Problems in Binder Design: A Nanobody Against a Sulfur Carrier Subunit

The target is the molybdopterin synthase sulfur carrier subunit from Acidobacteriota.

Target sequence: MRVQVLFFGVLRDLVGRASETLELDEDATVADVLEHYQSRIPKIREMLPSLALSVNQHYSGPGAVLGNGDEVALLPPVSGGACR

Starting nanobody, numbered sequentially along the chain: QVQLQESGGGLVQAGGSLRLTCALSERISSGYLLGWFRQPPGKEREFVASLYVKNGRTHYTDSVKGRFTISRDNAENTLYLQMNSLKTEDTAVYYCAAIDFSASGSFKLEVYWGQGTQVTVSS

The two are predicted to dock like this:
């Protein structure tokens, strides 16, 4: 299946693009997307403890199962007191 | 809720070896990513190594490739970092971490940290 991966903030700069299409096995999860980018972009590994994730514009955990055409966003931490 | 406890840190001469141990308080599922991070003096925490339990895949930061090995003992519920050919730049507090990659909740990754163990490499 194919999913669209969206990059925001520093991730967009590190990847060099705002989005790309990723081909995954059936029943792949958001965690499988993270594993792909850990290999490609070592800096992402340092950010893992603070990343937020979404699927189709809704916050989601890494265990969420993906479908064909889903949009997965990798969201770096926002500045300030958003963390409560 | 998993608790983590590091041990095995200490003072070692450059070129020497250490093995760090991270004991986990409970058995973890295949959906966890286990890792080692370090914080050098006066610097931000940085990634060292990770092991994805589901498939055994490992990743290393470039500066430790070929020198450090992450491994796991399922029977002992323990994560290891074997550090060989140590350099002074490896001096840091080392933290183990467990990140739950199986959570389907609607927020951030669930991350559990150890308290850290000091590694000091002298020239």
């Amino acid at each position: 299946m194919r999913v669209q991966v969206l990059f925001f903030g520093v991730l967009r700069d590190l990847v060099g693009r705002a989005s790309e299409t990723l081909e995954l096995d059936e029943d792949a999860t958001v965690a499988d997307v993270l594993e792909h980018y850990q290999s490609r972009i070592p800096k992402i590994r340092e950010m893992l403890p603070s990343l937020a994730l979404s699927v189709n514009q809704h916050y989601s955990g890494p265990g969420a199962v993906l479908g064909n055409g889903d949009e997965v966003a990798l969201l770096p931490p926002v500045s300030g007191g958003a963390c409560r | 809720q998993v608790q983590l406890q590091e041990s095995g840190g200490g003072l070692v001469q450059a070129g020497g070896s250490l093995r760090l141990t991270c004991a986990l308080s409970e058995r973890i599922s295949s959906g966890y990513l286990l890792g080692w991070f370090r914080q050098p003096p006066g610097k931000e925490r940085e990634f060292v190594a990770s092991l994805y339990v589901k498939n055994g895949r490992t990743h290393y930061t470039d500066s430790v490739k070929g020198r450090f090995t992450i491994s796991r003992d399922n029977a002992e519920n323990t994560l290891y970092l074997q550090m060989n050919s140590l350099k002074t730049e490896d001096t840091a507090v080392y933290y183990c971490a467990a990140i739950d990659f199986s959570a389907s909740g609607s927020f951030k990754l669930e991350v559990y940290w150890g308290q850290g163990t000091q590694v000091t490499v002298s020239s």

Nothing here comes from the bench: structures and effects on binding alike are a model's predictions.

1. Problem: Take N55S/F107Y, one mutation in CDR2 and one in CDR3. Does this variant retain less affinity for the target than the baseline, here the starting nanobody? Solution: No, it is predicted to hold more, and both mutations are carried forward. Phe107 only grazes the target's Leu53, Tyr59 and Ser60, whereas Tyr107 packs firmly against Tyr59. Asn55 has no steady partner, and Ser55 gains just a light touch on the target's Glu35. Tyrosine keeps the aromatic ring and adds a polar hydroxyl, which plausibly suits this mixed patch, though the two mutations are not tested apart.

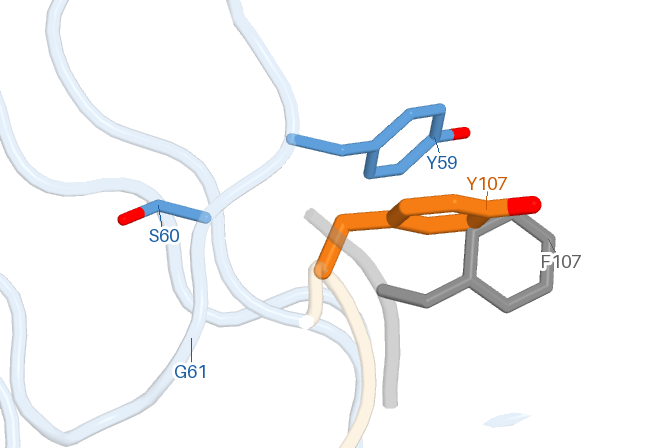
Close-up of F107Y near target residues Tyr59, Ser60 and Gly61, with the old side chain in gray, the new one in orange and the target in blue. Each close-up shows one of several predicted models, with close polar atoms joined by dashes; the text counts only contacts that most of the models share.

2. Problem: Now consider S104R/L109P, both in CDR3. Could the pair give the binder a tighter hold on the target? Solution: No, a looser hold is predicted, so the baseline stands. In it, Ser104 lies against the target's Gly63, and Leu109 nestles among Leu48, Leu53 and Pro62. For the variant, the model settles on no reliable placement, so what Arg104 and Pro109 would touch cannot be read. The contacts do not explain the loss or say which mutation brings it.

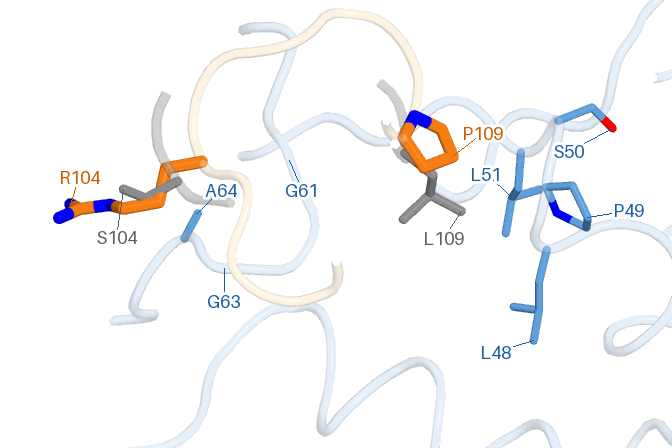
Close-up of S104R/L109P with target residues Leu48, Pro49, Ser50, Leu51, Gly61, Gly63 and Ala64.

3. Problem: Next comes R57H/L109I/V111F, one mutation in CDR2 and two in CDR3. Any binding penalty? Solution: Yes, a large one is predicted, and the baseline is kept. There, Arg57 forms a salt bridge with the target's Glu35, Leu109 fills its greasy site, and Val111 rests on the target's Pro49. The variant has no trustworthy pose, so its own contacts stay unknown. Phenylalanine is much larger than valine, so crowding near Pro49 is one possible cause, but three mutations share the blame.

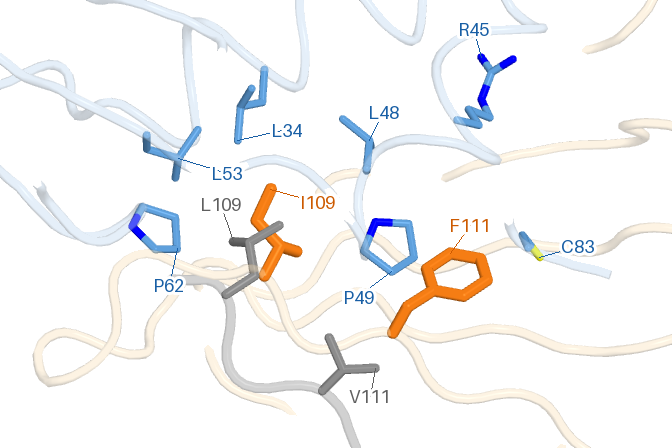
Close-up of L109I/V111F with target residues Leu34, Arg45, Leu48, Pro49, Leu53, Pro62 and Cys83.

4. Problem: Consider K54R/D100P/A103F, with the first mutation in CDR2 and the others in CDR3. Would it be a step backward for this binder? Solution: Yes, binding is predicted to worsen greatly, and nothing is adopted. In the baseline, Lys54 forms a salt bridge with the target's Asp32, Asp100 brushes Pro62, and Ala103 pairs backbone to backbone with Gly63. The variant's placement is too uncertain to show what replaces these. K54R preserves the positive charge. A103F puts a bulky ring where a tiny side chain sits, so crowding is a reasonable suspicion, not a demonstrated cause.

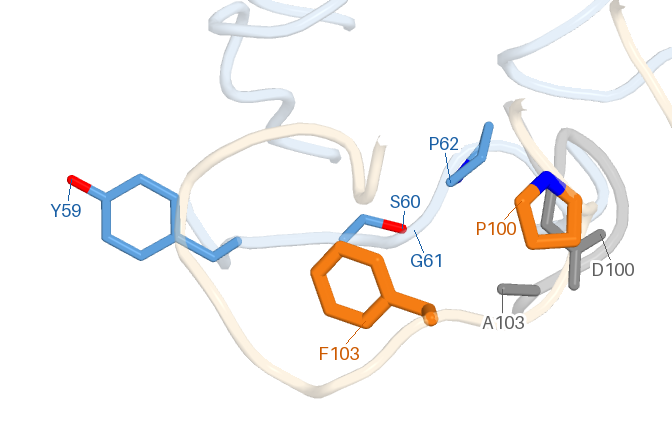
Close-up of D100P/A103F, laid onto the earlier design's pose, with target residues Tyr59, Ser60, Gly61 and Pro62.

5. Problem: Hypothetically, would D100R/L109Y, both in CDR3, make this binder worse at binding the target or better? Solution: Worse, and by a wide margin, according to the prediction; the baseline is unchanged. Asp100 makes only slight contact with the target's Pro62, while Leu109 is well packed on Leu48, Leu53 and Pro62. No dependable pose emerges for Arg100 or Tyr109. Tyrosine is bulkier and more polar than leucine, which may suit this greasy site poorly, but D100R also reverses a charge, and the two effects cannot be separated.

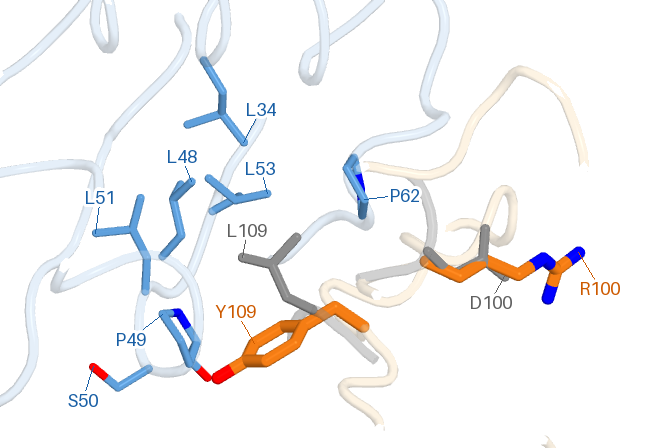
Close-up of D100R/L109Y, laid onto the earlier design's pose, with target residues Leu34, Leu48, Pro49, Ser50, Leu51, Leu53 and Pro62.

6. Problem: Would S102T/L109F, again both in CDR3, strengthen how the binder grips the target? Solution: No, it is predicted to weaken the grip severely, and the baseline remains. Ser102 merely skims the target's Gly63, and Leu109 has the same three partners as before. Once more the variant's contacts cannot be read with confidence. Phenylalanine is as greasy as leucine but larger, so size may be the difficulty at 109, although S102T comes along with it.

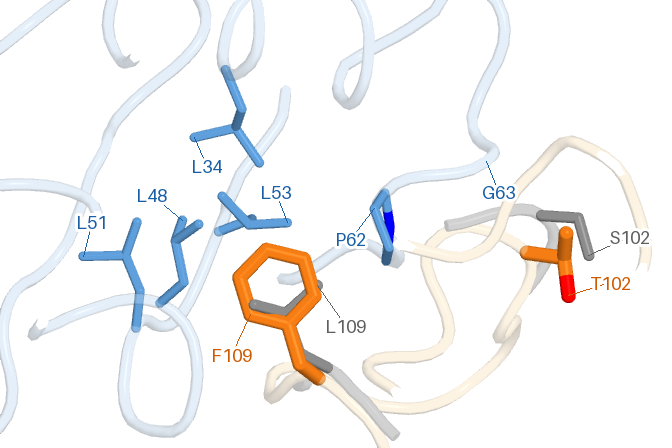
Close-up of S102T/L109F with target residues Leu34, Leu48, Leu51, Leu53, Pro62 and Gly63.

7. Problem: Y52R/S104R/Y107F/L109P changes one CDR2 residue and three in CDR3. Does this variant retain less affinity for the target than the baseline? Solution: Yes, far less is predicted, and all four mutations are dropped. The baseline's Tyr52 packs on the target's Glu35, Tyr107 on Tyr59, Ser104 on Gly63, and Leu109 in its greasy site. The model cannot place the variant securely. Arg52 could attract Glu35 by charge but gives up an aromatic ring, a possible cost. The S104R/L109P pair already fares poorly in step 2.

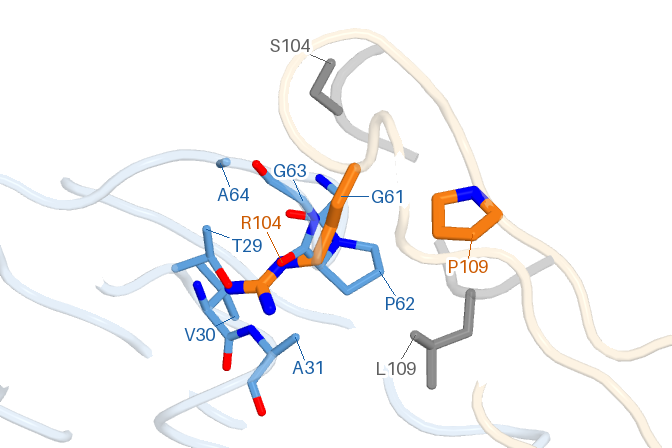
Close-up of S104R/L109P, laid onto the earlier design's pose, with target residues Thr29, Val30, Ala31, Gly61, Pro62, Gly63 and Ala64.

8. Problem: Y52W/F101L/L109P/V111T alters one CDR2 residue and three in CDR3. Could it give the binder a tighter hold on the target? Solution: Yes, a tighter hold is predicted, and all four mutations enter the baseline. Trp52 spreads from the target's Glu35 onto Leu34 and Gln38 as well, as its larger ring system might allow. Leu101 gives up Leu34 but keeps Ala31, Pro62 and the backbone pairing with Gly63. Pro109 loses Leu48 yet keeps Leu53 and Pro62, and Thr111 still rests on Pro49. Nearby, Ser55 gains a hydrogen bond to Glu35, and His59 gains one to Gln38. No single mutation can claim the gain.

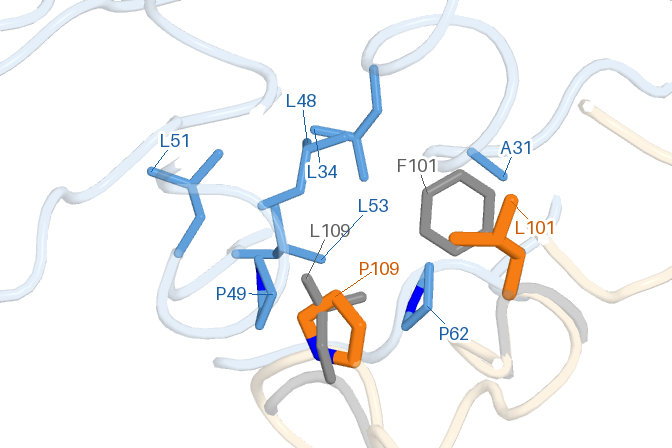
Close-up of F101L/L109P with target residues Ala31, Leu34, Leu48, Pro49, Leu51, Leu53 and Pro62.

9. Problem: Any binding penalty from A103S/S104R/K108I, three mutations in CDR3? Solution: None; a bonus is predicted, and the trio is carried forward. Ser103 preserves the backbone pairing with the target's Gly63. Arg104 keeps its backbone bond to Gly61, while its packing moves from Ala64 to Gly63. Lys108 meets only Ser50, whereas Ile108 also covers Leu51 and Ala52. A greasy side chain plausibly suits that surface better than a charged one, though the gain belongs to the group. It comes despite the loss of His59's hydrogen bond to Arg45.

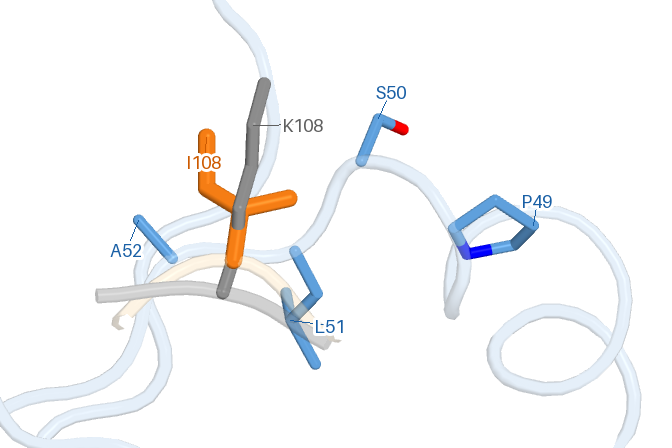
Close-up of K108I with target residues Pro49, Ser50, Leu51 and Ala52.

10. Problem: Would S103D/P109I, both in CDR3, be a step backward for this binder? Solution: Yes, binding is predicted to worsen greatly, so Ser103 and Pro109 stay. Oddly, the mutated positions keep their partners: Asp103 still pairs with the target's Gly63 through the backbone, and Ile109 still packs on Leu53 and Pro62. The losses lie elsewhere, where Tyr107 comes away from Ala52 and Ser60, and Ile99 from Pro49. Those losses may contribute, but some contacts are gained too, and the size of the drop is not fully explained.

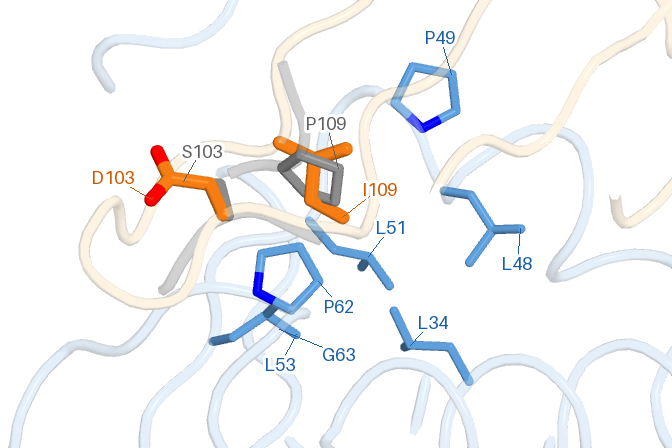
Close-up of S103D/P109I with target residues Leu34, Leu48, Pro49, Leu51, Leu53, Pro62 and Gly63.

11. Problem: Hypothetically, would R57N/G105E, one mutation in CDR2 and one in CDR3, make this binder worse at binding the target or better? Solution: Better, says the prediction, and both are adopted. Arg57's salt bridge with the target's Glu35 gives way to a hydrogen bond from Asn57. Glu105 touches Gly61 as lightly as Gly105 does. Elsewhere, Phe47 gains a hydrogen bond to Glu46 through its backbone, and Ile99 shifts from Pro49 to Leu48. Asparagine is polar enough to keep Glu35 engaged, but the contacts do not clearly explain why the exchange helps.

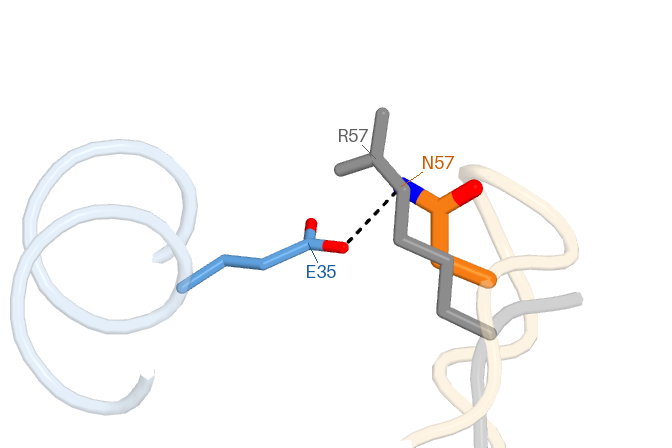
Close-up of R57N beside target residue Glu35.

12. Problem: Would N57S/S103M/Y107D, one mutation in CDR2 and two in CDR3, strengthen how the binder grips the target? Solution: No, a much weaker grip is predicted, and the baseline holds. Ser57 only brushes the target's Glu35, where Asn57 has a hydrogen bond. Met103 retains the backbone pairing with Gly63. Asp107 keeps its backbone bond to Leu53 and its packing on Tyr59 but loses Ala52 and Ser60. Replacing a broad ring with a small charged group is a likely contributor, though not an isolated one.

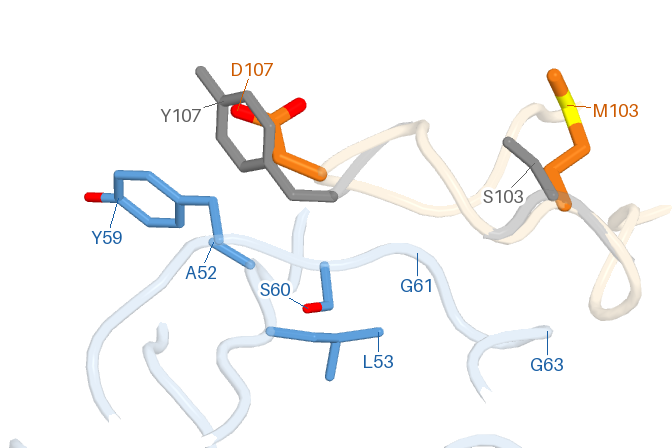
Close-up of S103M/Y107D with target residues Ala52, Leu53, Tyr59, Ser60, Gly61 and Gly63.

13. Problem: E105D/Y107V touches two CDR3 positions. Does the variant retain less affinity for the target than the baseline? Solution: Yes, much less is predicted, and neither mutation is kept. Asp105 grazes the target's Gly61 just as Glu105 does. Val107 retains the backbone bond to Leu53 and the packing on Tyr59, but gives up Ala52 and Ser60, and neighboring Pro109 loses Leu53. Since E105D is a mild change, the missing aromatic ring at 107 is the likelier cause, and valine's greasiness does not appear to make up for it.

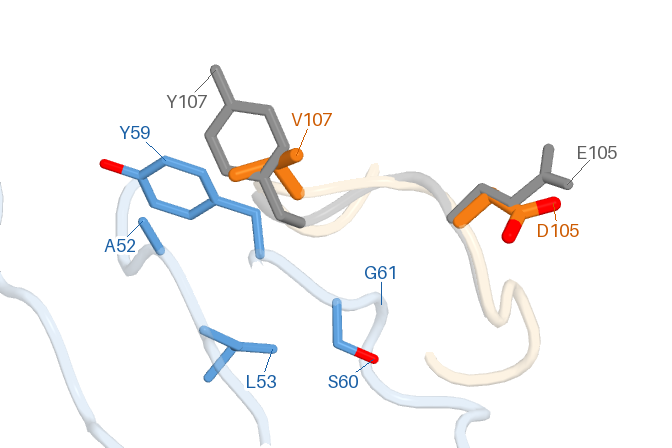
Close-up of E105D/Y107V with target residues Ala52, Leu53, Tyr59, Ser60 and Gly61.

14. Problem: Could L101T/Y107D/I108L, all in CDR3, give the binder a tighter hold on the target? Solution: No, a far looser hold is predicted, and the baseline stays. Thr101 loses the target's Ala31 while keeping Pro62 and the backbone pairing with Gly63. Asp107 again lets go of Ala52 and Ser60. Leu108 holds Ser50 and Ala52 but not Leu51. Each position surrenders some packing, and two of the newcomers are more polar than what they replace, which may explain part of the drop.

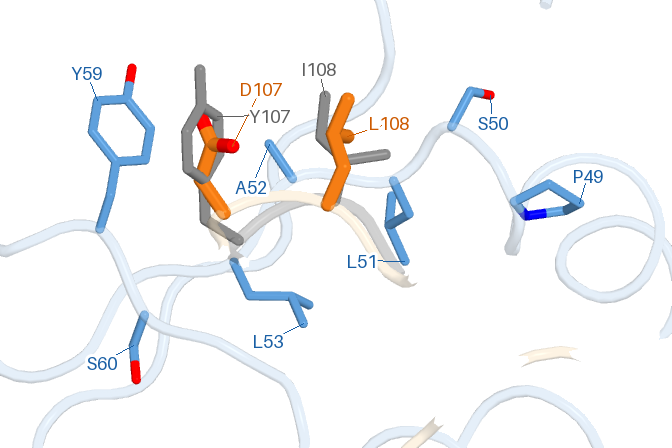
Close-up of Y107D/I108L with target residues Pro49, Ser50, Leu51, Ala52, Leu53, Tyr59 and Ser60.

15. Problem: Any binding penalty from L33M/W52R/E110Q, with one mutation in each CDR? Solution: Yes, a penalty is predicted, and the baseline is retained. Met33 actually gains, packing on the target's Gln38 and Leu48 where Leu33 just touches Leu48. Arg52, however, replaces tryptophan's packing on Leu34, Glu35 and Gln38 with faint contacts to Ala31, Asp32 and Glu35. Position 110 has no steady contact either way. Charge attraction to the acids probably does not repay the lost aromatic surface, though the mutations are not separated.

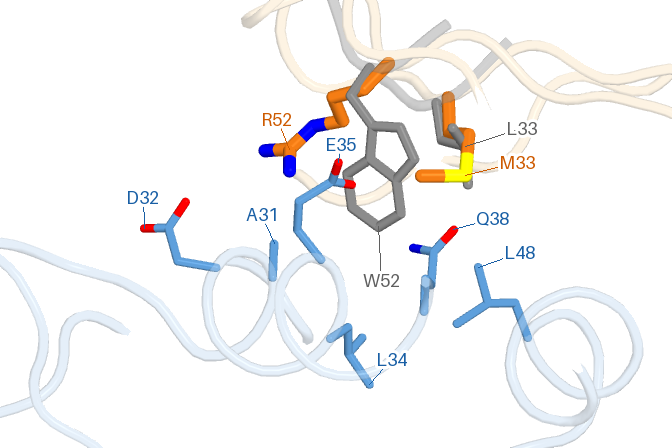
Close-up of L33M/W52R with target residues Ala31, Asp32, Leu34, Glu35, Gln38 and Leu48.

16. Problem: I28V/V53L/E110T places one mutation in each CDR, all at positions without steady target contact. Would it be a step backward for this binder? Solution: No, a step forward is predicted, and all three join the baseline. Val28, Leu53 and Thr110 have no steady contact with the target either, and no other contact changes. The interface therefore offers no explanation for the gain.

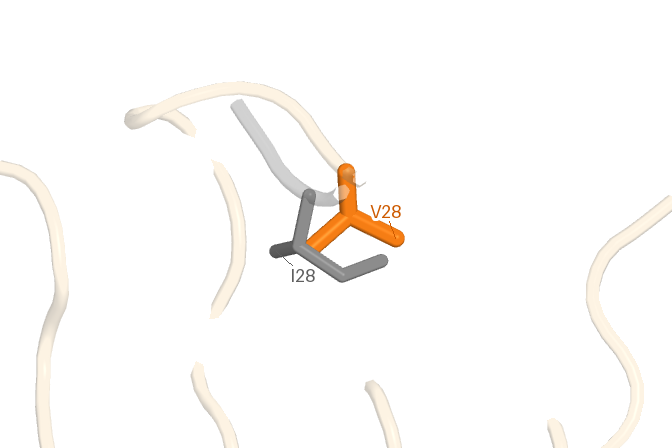
Close-up of I28V, with no target residue close enough to be drawn.

The variant from step 16 is the best design overall, with predicted binding far better than the starting nanobody's.

Final nanobody: QVQLQESGGGLVQAGGSLRLTCALSERVSSGYLLGWFRQPPGKEREFVASLWLKSGNTHYTDSVKGRFTISRDNAENTLYLQMNSLKTEDTAVYYCAAIDLSSRESYIPTTYWGQGTQVTVSS

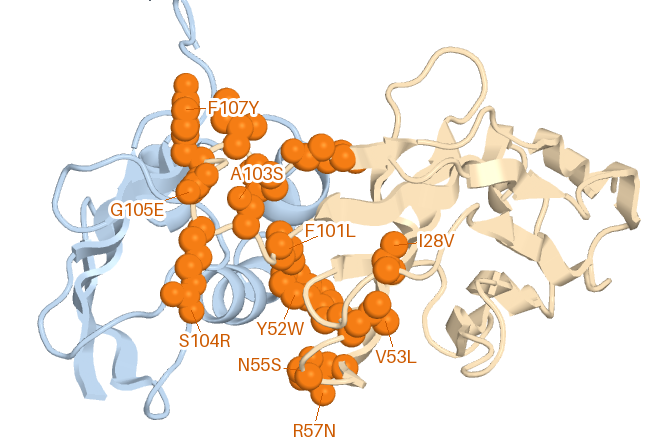
The whole final complex, with the target in pale blue, the binder in pale orange and the side chains that differ from the start shown as orange spheres.

What does this target want from a binder? The predictions favor an aromatic residue at each end of the contact surface. Trp52 covers the target's Leu34, Glu35 and Gln38, and both variants with arginine there fare worse. Tyr107 covers Ala52, Tyr59 and Ser60, and every variant that replaces it loses heavily, always in company with other mutations.

Between them, the target's greasy surface favors fitted, nonpolar side chains: Leu101 on Ala31 and Pro62, Ile108 on Ser50, Leu51 and Ala52, and Pro109 on Leu53 and Pro62. Position 109 calls for caution, since isoleucine, phenylalanine and tyrosine appear only in losing variants, while proline appears in both losing and winning ones. Position 103 pairs through its backbone with Gly63, and small residues do best there.

Around the acidic Asp32 and Glu35, the predictions favor Lys54 for its salt bridge and Ser55 and Asn57 for their hydrogen bonds. What they advise against is bulk at 103, charge at 107 and trading the ring at 52 for a positive charge. Most mutations are tested in groups, so these remain leanings, not rules.